Engineer: The target is large ribosomal subunit protein uL10 from Chloroflexota: MAINKAKKQEIYSSYLELLRRTQGMIITEYRGMSVKDLTAVRKALRPADCSYVVVKNTIFKIALRETGFAAPDLFEGPVAVALAHSDVAKTTKALLGIKDQPLLVLKGAVIGQAVFKAEQLEMLATMPTLEEARATLVGTLQSPATGFLALIGTPAQNLAQVLKAYSDKLSGGANDAA

The starting design is a 64-residue minibinder: HSEEEREKMKEIFEIASELIAELAKKGKDNEIQILLAQAYVFFYEKGGEKFAKKMFEKLLKKIQ

Predicted structure:
């Protein structure tokens, strides 16, 4: 059934609102999935702070271009997008973690003007989230002495051998300078 | 991995680092996330997950 002009405008406006609070998105195909299946996907994505939206492809691509996103040639067939509101890697991890939905096909991702192919999603999913990266970085910065002591503490025998070899090298070089 | 690929990866890292520093000065957080995702995938395809995470951590230091 054709969508009238007023309905198209309403849908378009809703897409603009969603996209303005979207960091990036994962594009999926849901062919053959029931409403119960799609509800299960939405529940699995709940921790990822994202919106899982079935889209009208032609209208959505126009909204993408208006909001500064790339509109790749991935919007064909029954498409739903996972719109990541805070962290695309977290959303990607959550989608790839869904093992009970074999009909769910991940087609790629869009982050601003960057387009990622389906093959690259597994890589994106391994990218540290900002929270994980901050915890690692803070630990490193807060404990430079602890990092040194941890290096010394791990197999002390092996470390002592390395330090002795380095010390012997320095002593030999000093003698040559004389 | 060839010495040519290593040199190209070093060049890519330096360019990404300079762009991140500039974007951080301008407060362009969304563009930084885009660049980090692009760089992570690039390093992953060239050197695997451990290498990509190492490079990602080095790039994060440019923001802080």
């Amino acid at each position: 059934m054709a969508i009238n002009k007023a309905k198209k405008q309403e849908i378009y406006s809703s897409y603009l609102e969603l996209l303005r609070r979207t960091q990036g998105m994962i594009i999926t195909e849901y062919r053959g999935m029931s409403v119960k299946d799609l509800t299960a996907v939405r529940k699995a994505l709940r921790p990822a702070d994202c919106s899982y939206v079935v889209v009208k492809n032609t209208i959505f691509k126009i909204a993408l271009r208006e909001t500064g996103f790339a509109a790749p040639d991935l919007f064909e067939g029954p498409v739903a997008v996972a719109l990541a509101h805070s962290d695309v890697a977290k959303t990607t991890k959550a989608l790839l973690g869904i093992k009970d939905q074999p009909l769910l096909v991940l087609k790629g991702a869009v982050i601003g003007q960057a387009v990622f192919k389906a093959e690259q999603l597994e890589m994106l999913a391994t990218m540290p989230t900002l929270e994980e990266a901050r915890a690692t970085l803070v630990g490193t910065l807060q404990s430079p002495a602890t990092g040194f002591l941890a290096l010394i503490g791990t197999p002390a025998q092996n470390l002592a051998q390395v330090l002795k070899a380095y010390s012997d090298k320095l002593s030999g070089g000093a003698n040559d300078a004389a | 991995h060839s010495e040519e690929e290593r040199e190209k990866m070093k060049e890519i890292f330096e360019i990404a680092s300079e762009l991140i520093a500039e974007l951080a000065k301008k407060g362009k957080d969304n563009e930084i996330q885009i660049l980090l995702a692009q760089a992570y995938v690039f390093f992953y395809e060239k050197g695997g997950e451990k290498f990509a995470k190492k490079m990602f951590e080095k790039l994060l230091k440019k923001i802080q």

How does it sit?

Analyst: Its second helix lies across the target's Ile111, Ala114 and Phe116 and the stretch from Gln120 to Pro128. Its third helix runs from the target's Thr126 toward Ala133 and Leu137. All structures and outcomes here come from computational prediction, with nothing measured in an assay. Each design is compared with the reference, the best one so far.

Engineer: Is A37I, in the binder's second helix, better, worse or the same?

Analyst: Worse, by prediction. Ala37 nestles against the target's Phe116 and Met127, and with isoleucine the model finds no reliable placement for the binder. A branched side chain probably crowds that spot.

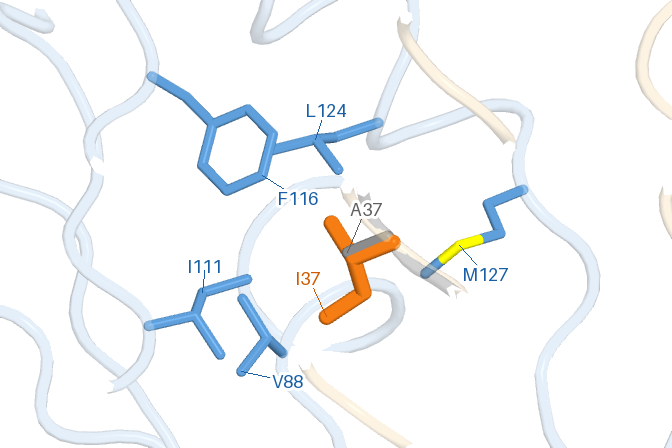
A37I near the target's Phe116 and Met127, with the old side chain gray, the new one orange and target residues blue. Only one of the repeated predictions is pictured each time, with dashes for its possible hydrogen bonds; the description keeps to bonds found in a majority of the models.

Engineer: What is the verdict on A37S: tighter, looser or the same?

Analyst: About the same predicted binding. The binder moves, but serine keeps both contacts, suggesting that smallness matters more here than strict hydrophobicity. Ala37 stays.

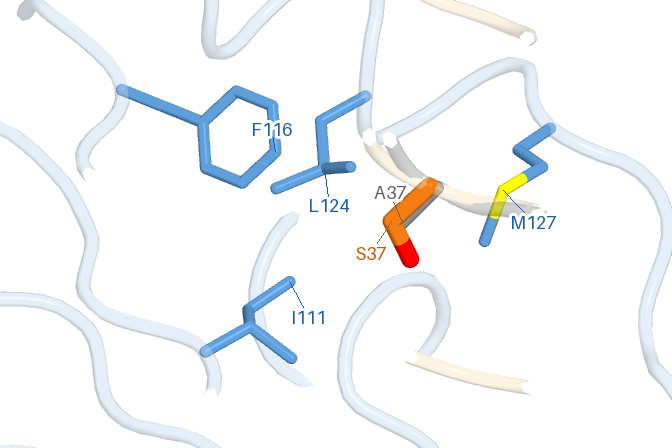
A37S with the target's Phe116 and Met127.

Engineer: Does Q33R, earlier in that helix, tighten or loosen the modelled complex?

Analyst: It tightens it. Gln33 only grazes the target's Gln23, Ser86 and Leu130. In an adjusted pose, the longer arginine rests against Gln23 and hydrogen-bonds to it, so firmer contact may explain the gain. This design becomes the reference.

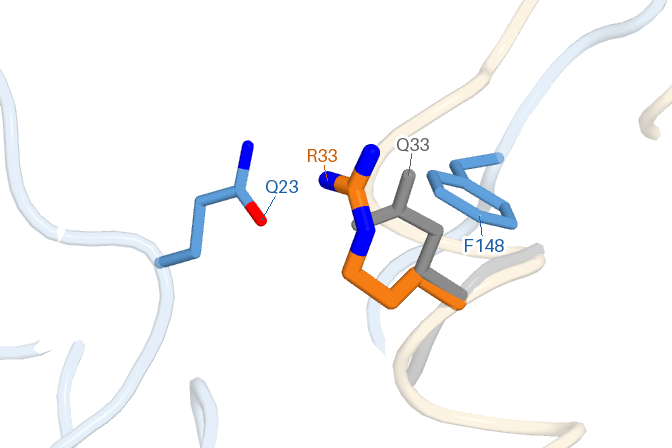
Q33R with the target's Gln23 and Phe148.

Engineer: Does Q38A bind more tightly than that reference?

Analyst: No, predicted binding is far weaker. Gln38 leans on the target's Ala114, whereas alanine just brushes Phe116 and Leu159. The binder also moves, and its Arg33 loses Gln23. Glutamine's reach seems to help seat the whole helix.

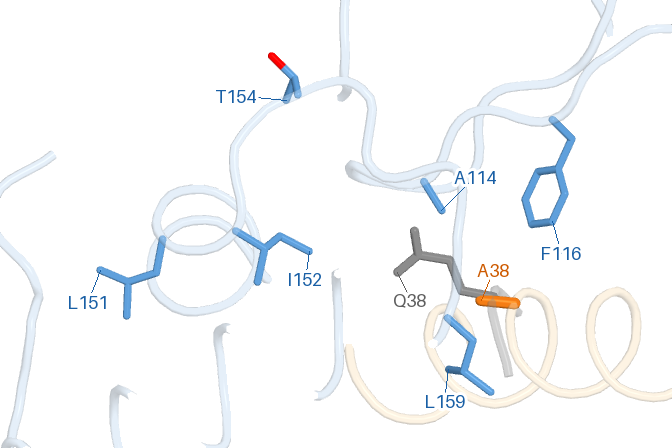
Q38A with the target's Ala114, Phe116 and Leu159.

Engineer: Is E45Y, late in the second helix, better, worse or the same?

Analyst: Far worse in the prediction. Glu45 hydrogen-bonds to the target's Gln120 and lies against Met123. With tyrosine, no convincing complex emerges. A rigid ring may be a poor substitute for a flexible hydrogen-bond acceptor.

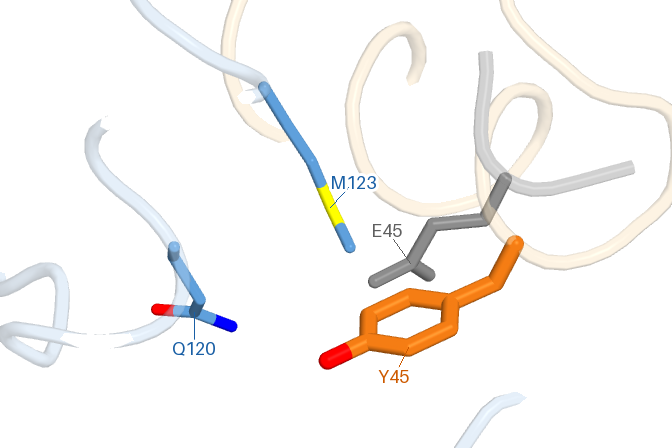
E45Y with the target's Gln120 and Met123.

Engineer: And the verdict on I32S, in the same helix?

Analyst: Much looser, as computed, with no dependable binding arrangement. Ile32 has no consistent contact with the target, so contacts don't explain this. Its hydrophobic bulk might support the binder's own fold.

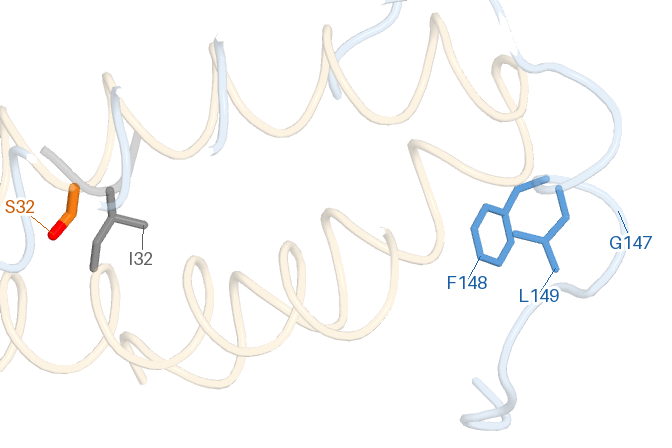
I32S with the target's Gly147, Phe148 and Leu149.

Engineer: Does K28R, in a binder loop, tighten or loosen the complex?

Analyst: Neither; the modelled strength is about unchanged. Lys28 has no lasting target contact, and arginine, with the binder repositioned, only skims the target's Thr154 and Pro155. The charge is conserved, and Lys28 stays.

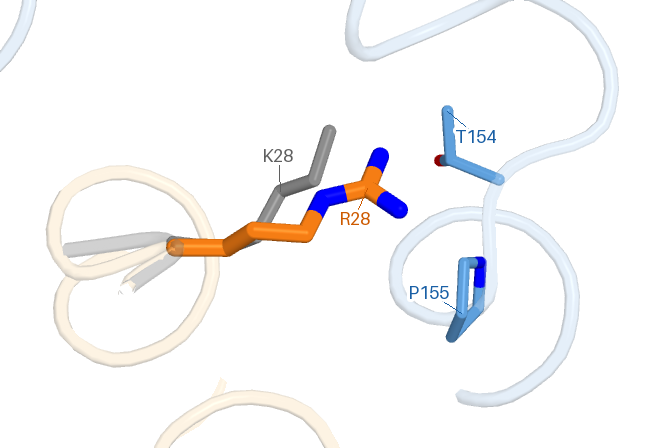
K28R with the target's Thr154 and Pro155.

Engineer: Does L36A, in the second helix, bind more tightly?

Analyst: No, binding is predicted to be weaker. Leu36 lightly touches the target's Met127 and Leu130, and alanine keeps only a faint contact with Met127. In the altered pose, the binder's Leu19 meets the target's Tyr166 and its Phe42 meets Ala156, without making up the loss. Leucine may fill space that steadies the helix.

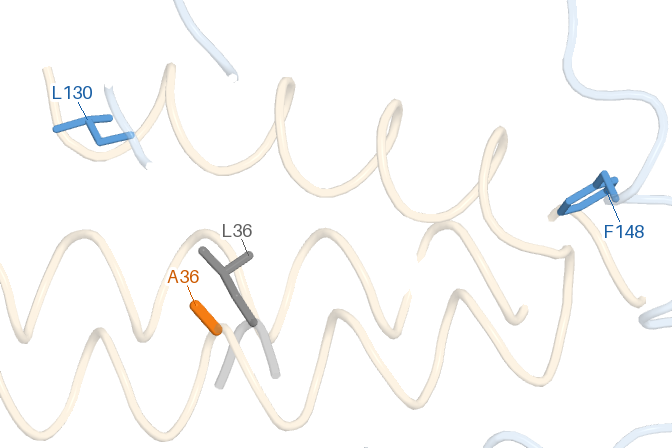
L36A with the target's Leu130 and Phe148.

Engineer: Is A37V better, worse or the same?

Analyst: Far worse, by prediction, and the binder has no trustworthy placement. Like isoleucine, valine branches close to the backbone, which probably prevents a close approach to the target's Phe116 and Met127. Size alone can't explain why it fares worse than isoleucine.

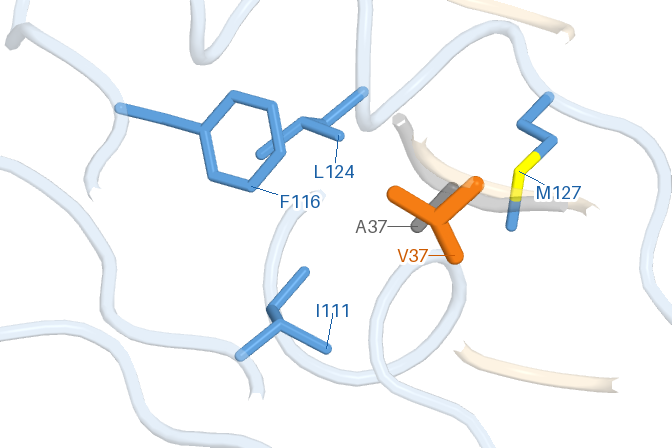
A37V with the target's Phe116, Leu124 and Met127.

Engineer: What is the verdict on R33F?

Analyst: About the same predicted binding. Phenylalanine gives up the hydrogen bond to the target's Gln23 but, as the binder resettles, touches Gln23, Val88, Ile111 and Met127. Broader nonpolar contact apparently offsets the bond, so a large side chain may matter more than charge. Arg33 stays.

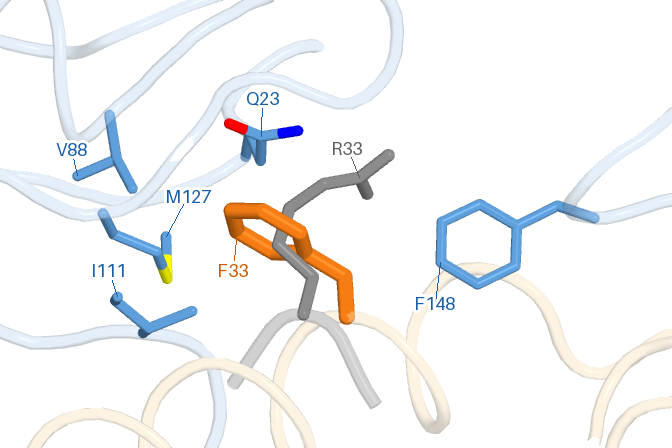
R33F with the target's Gln23, Val88, Ile111 and Met127.

Engineer: Does L35E, also in the second helix, tighten or loosen the complex?

Analyst: Neither, in the model. Leu35 has no regular target contact, while glutamate lies against the target's Leu159 and hydrogen-bonds to its backbone. The binder reorients, bringing its Ala16 to Leu159 and its Lys8 and Phe42 to the target's Tyr166. These added contacts bring no clear gain, and Leu35 stays.

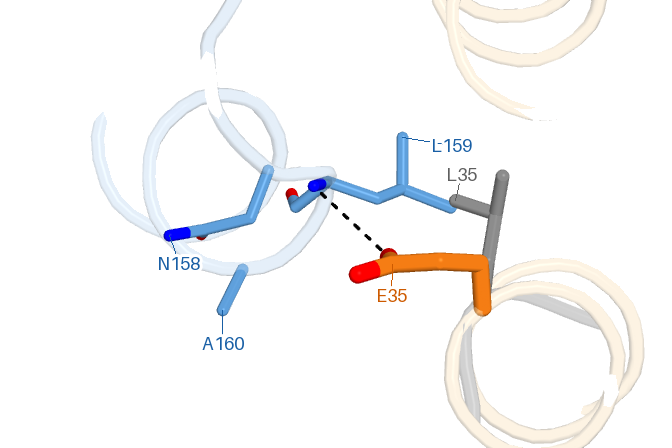
L35E with the target's Asn158, Leu159 and Ala160.

Engineer: Does Y44K, late in that helix, bind more tightly?

Analyst: No, predicted binding is far weaker. Tyr44 covers the target's Met123, and with lysine the model cannot settle on a complex. Aromatic rings pair well with methionine, and a slim, charged chain probably cannot supply that surface.

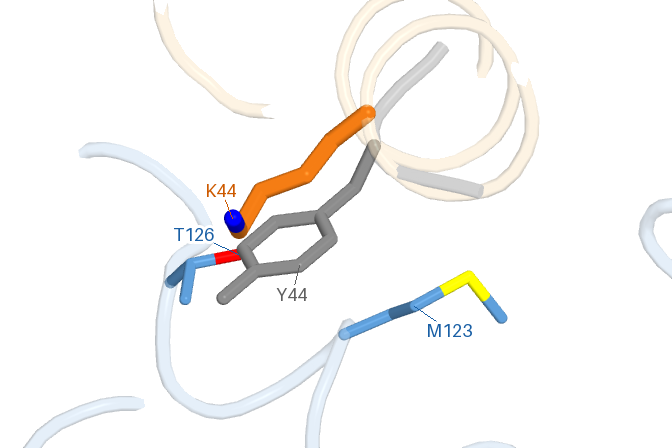
Y44K with the target's Met123 and Thr126.

Engineer: Is Y40H, a turn earlier, better, worse or the same?

Analyst: Worse, as modelled. Tyr40 hydrogen-bonds to the side chain and backbone of the target's Thr126 and lies along Thr126, Met127 and Pro128. In a changed pose, histidine still bonds to Thr126 and adds the backbones of Met123 and Met127, but loses Pro128 and the Thr126 backbone bond. The larger ring's fit seems to outweigh those new bonds.

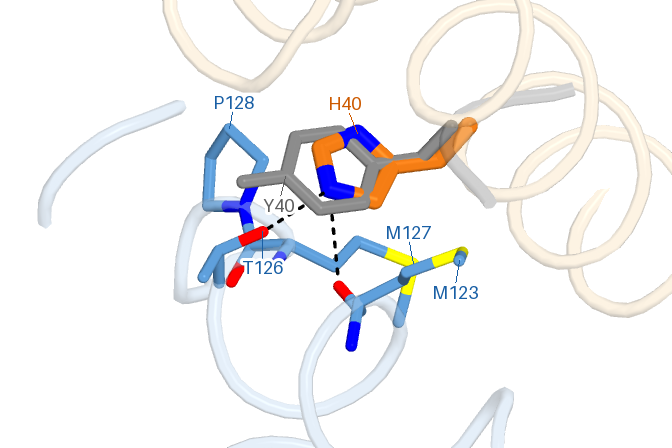
Y40H with the target's Met123, Thr126, Met127 and Pro128.

Engineer: Your verdict on I34T, in the same helix?

Analyst: Tighter, by prediction. Ile34 touches the target's Ile111 and Gly112. With the binder reseated, threonine touches Ile111 and Ala114 and hydrogen-bonds to the Ile111 backbone. A compact branched side chain with a hydroxyl plausibly suits a strand with an available backbone group. The reference now carries Q33R/I34T.

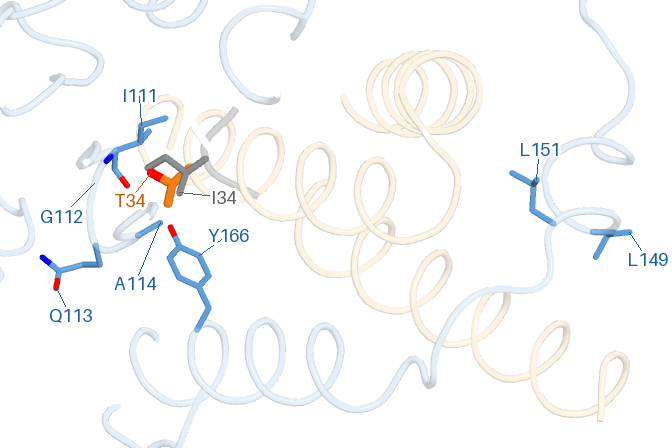
I34T with the target's Ile111, Gly112 and Ala114.

Engineer: Does F56Y/K62F, in the third helix, tighten or loosen the complex?

Analyst: It tightens the modelled complex. The pose adjusts, and Tyr56 keeps phenylalanine's contacts with the target's Met127, Pro128 and Ala133 while adding a hydrogen bond to the Pro128 backbone. Neither lysine nor phenylalanine at binder position 62 consistently meets the target. The bond is a plausible cause, but the substitutions come together, so neither can take the credit. Both join the reference.

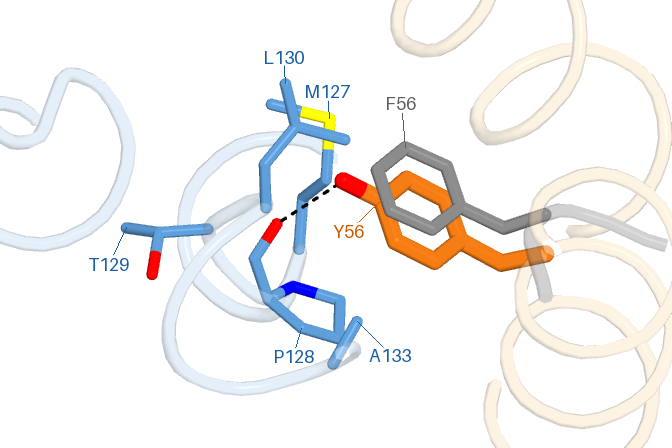
F56Y with the target's Met127, Pro128 and Ala133.

Engineer: Does K8L/E45K, in the first and second helices, bind more tightly?

Analyst: No, it is predicted to bind more weakly. Leu8 reaches the target's Leu170, where Lys8 has no stable contact. Lys45 keeps the target's Met123 but loses glutamate's hydrogen bond to Gln120. That loss would fit the E45Y result, though this pair doesn't isolate it.

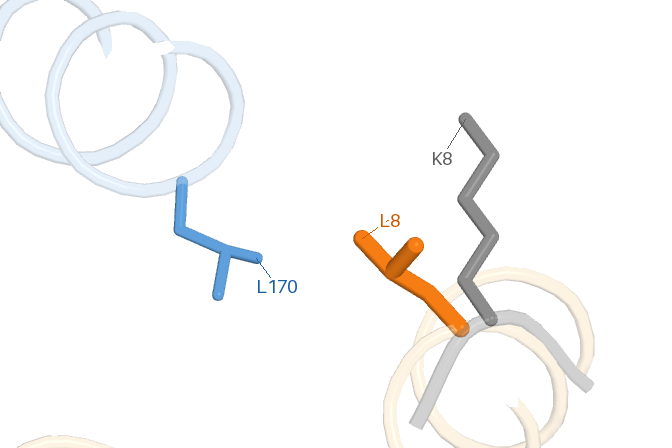
K8L with the target's Leu170.

Engineer: Is L19A/K61E, in the first and third helices, better, worse or the same?

Analyst: About the same, as computed. Neither residue at binder position 19 holds a target contact. Lys61 rests on the target's Leu137, while glutamate only skims Thr140 and Leu141. The binder also moves, bringing its Ile15 against the target's Val162. Small losses and gains may cancel, and the reference stands.

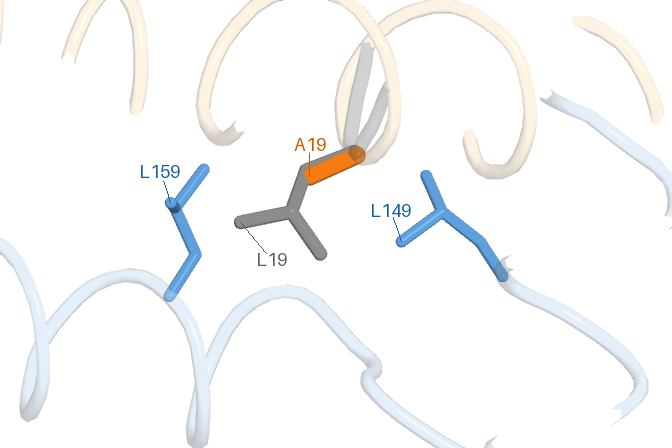
L19A with the target's Leu149 and Leu159.

Engineer: And the verdict on E11K, in the first helix?

Analyst: Essentially the same predicted binding. Neither side chain persistently touches the target, which probably explains why reversing the charge matters so little. Glu11 stays.

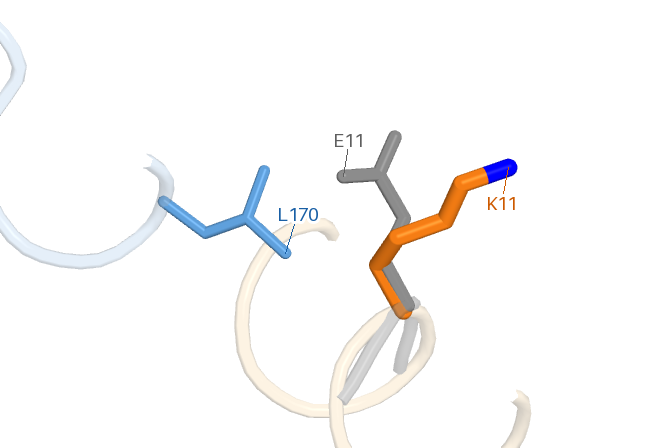
E11K with the target's Leu170.

Engineer: Which design is best overall?

Analyst: The one carrying Q33R/I34T/F56Y/K62F, which is predicted to bind far better than the start, with a confidently modelled interface: HSEEEREKMKEIFEIASELIAELAKKGKDNEIRTLLAQAYVFFYEKGGEKFAKKMYEKLLKFIQ

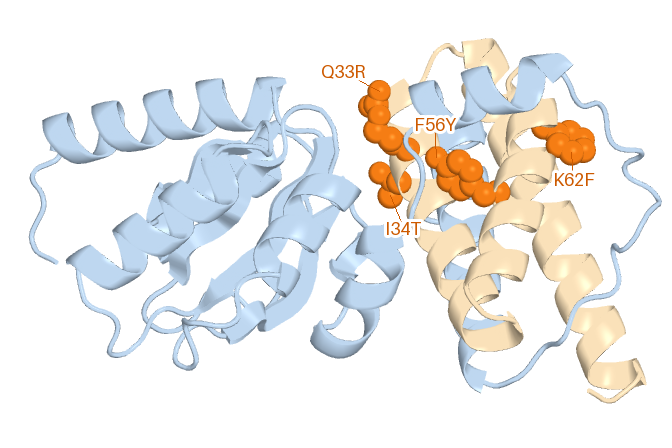
The whole final complex, with the target pale blue, the binder pale orange and side chains that differ from the start as orange spheres.

Engineer: What does this target want from a binder?

Analyst: The predictions favor a helix lying close against the target's Phe116 and Met127, with alanine or serine at binder position 37 and Val41 covering Phe116, Gln120, Met123 and Leu124. Around these, they favor Gln38 against the target's Ala114, Tyr40 bonding to Thr126 and reaching Pro128, Tyr44 over Met123, and Glu45 bonding to Gln120.

Binder position 33 does best with a large side chain, arginine or phenylalanine, against the target's Gln23, and position 34 with threonine beside Ile111. Arg33 and Thr34 keep their contact in the final model but not their hydrogen bonds, so fit may matter more there. In the third helix, the favored design has Tyr56 bonding to the target's Pro128 backbone, introduced together with Phe62, and Leu60 against Ala133 and Leu137.

The predictions argue against branching at binder position 37, trimming Gln38, or replacing Tyr40, Tyr44 or Glu45 with the side chains tried. They also favor keeping hydrophobic bulk at Ile32 and Leu36, even though these make little or no contact with the target.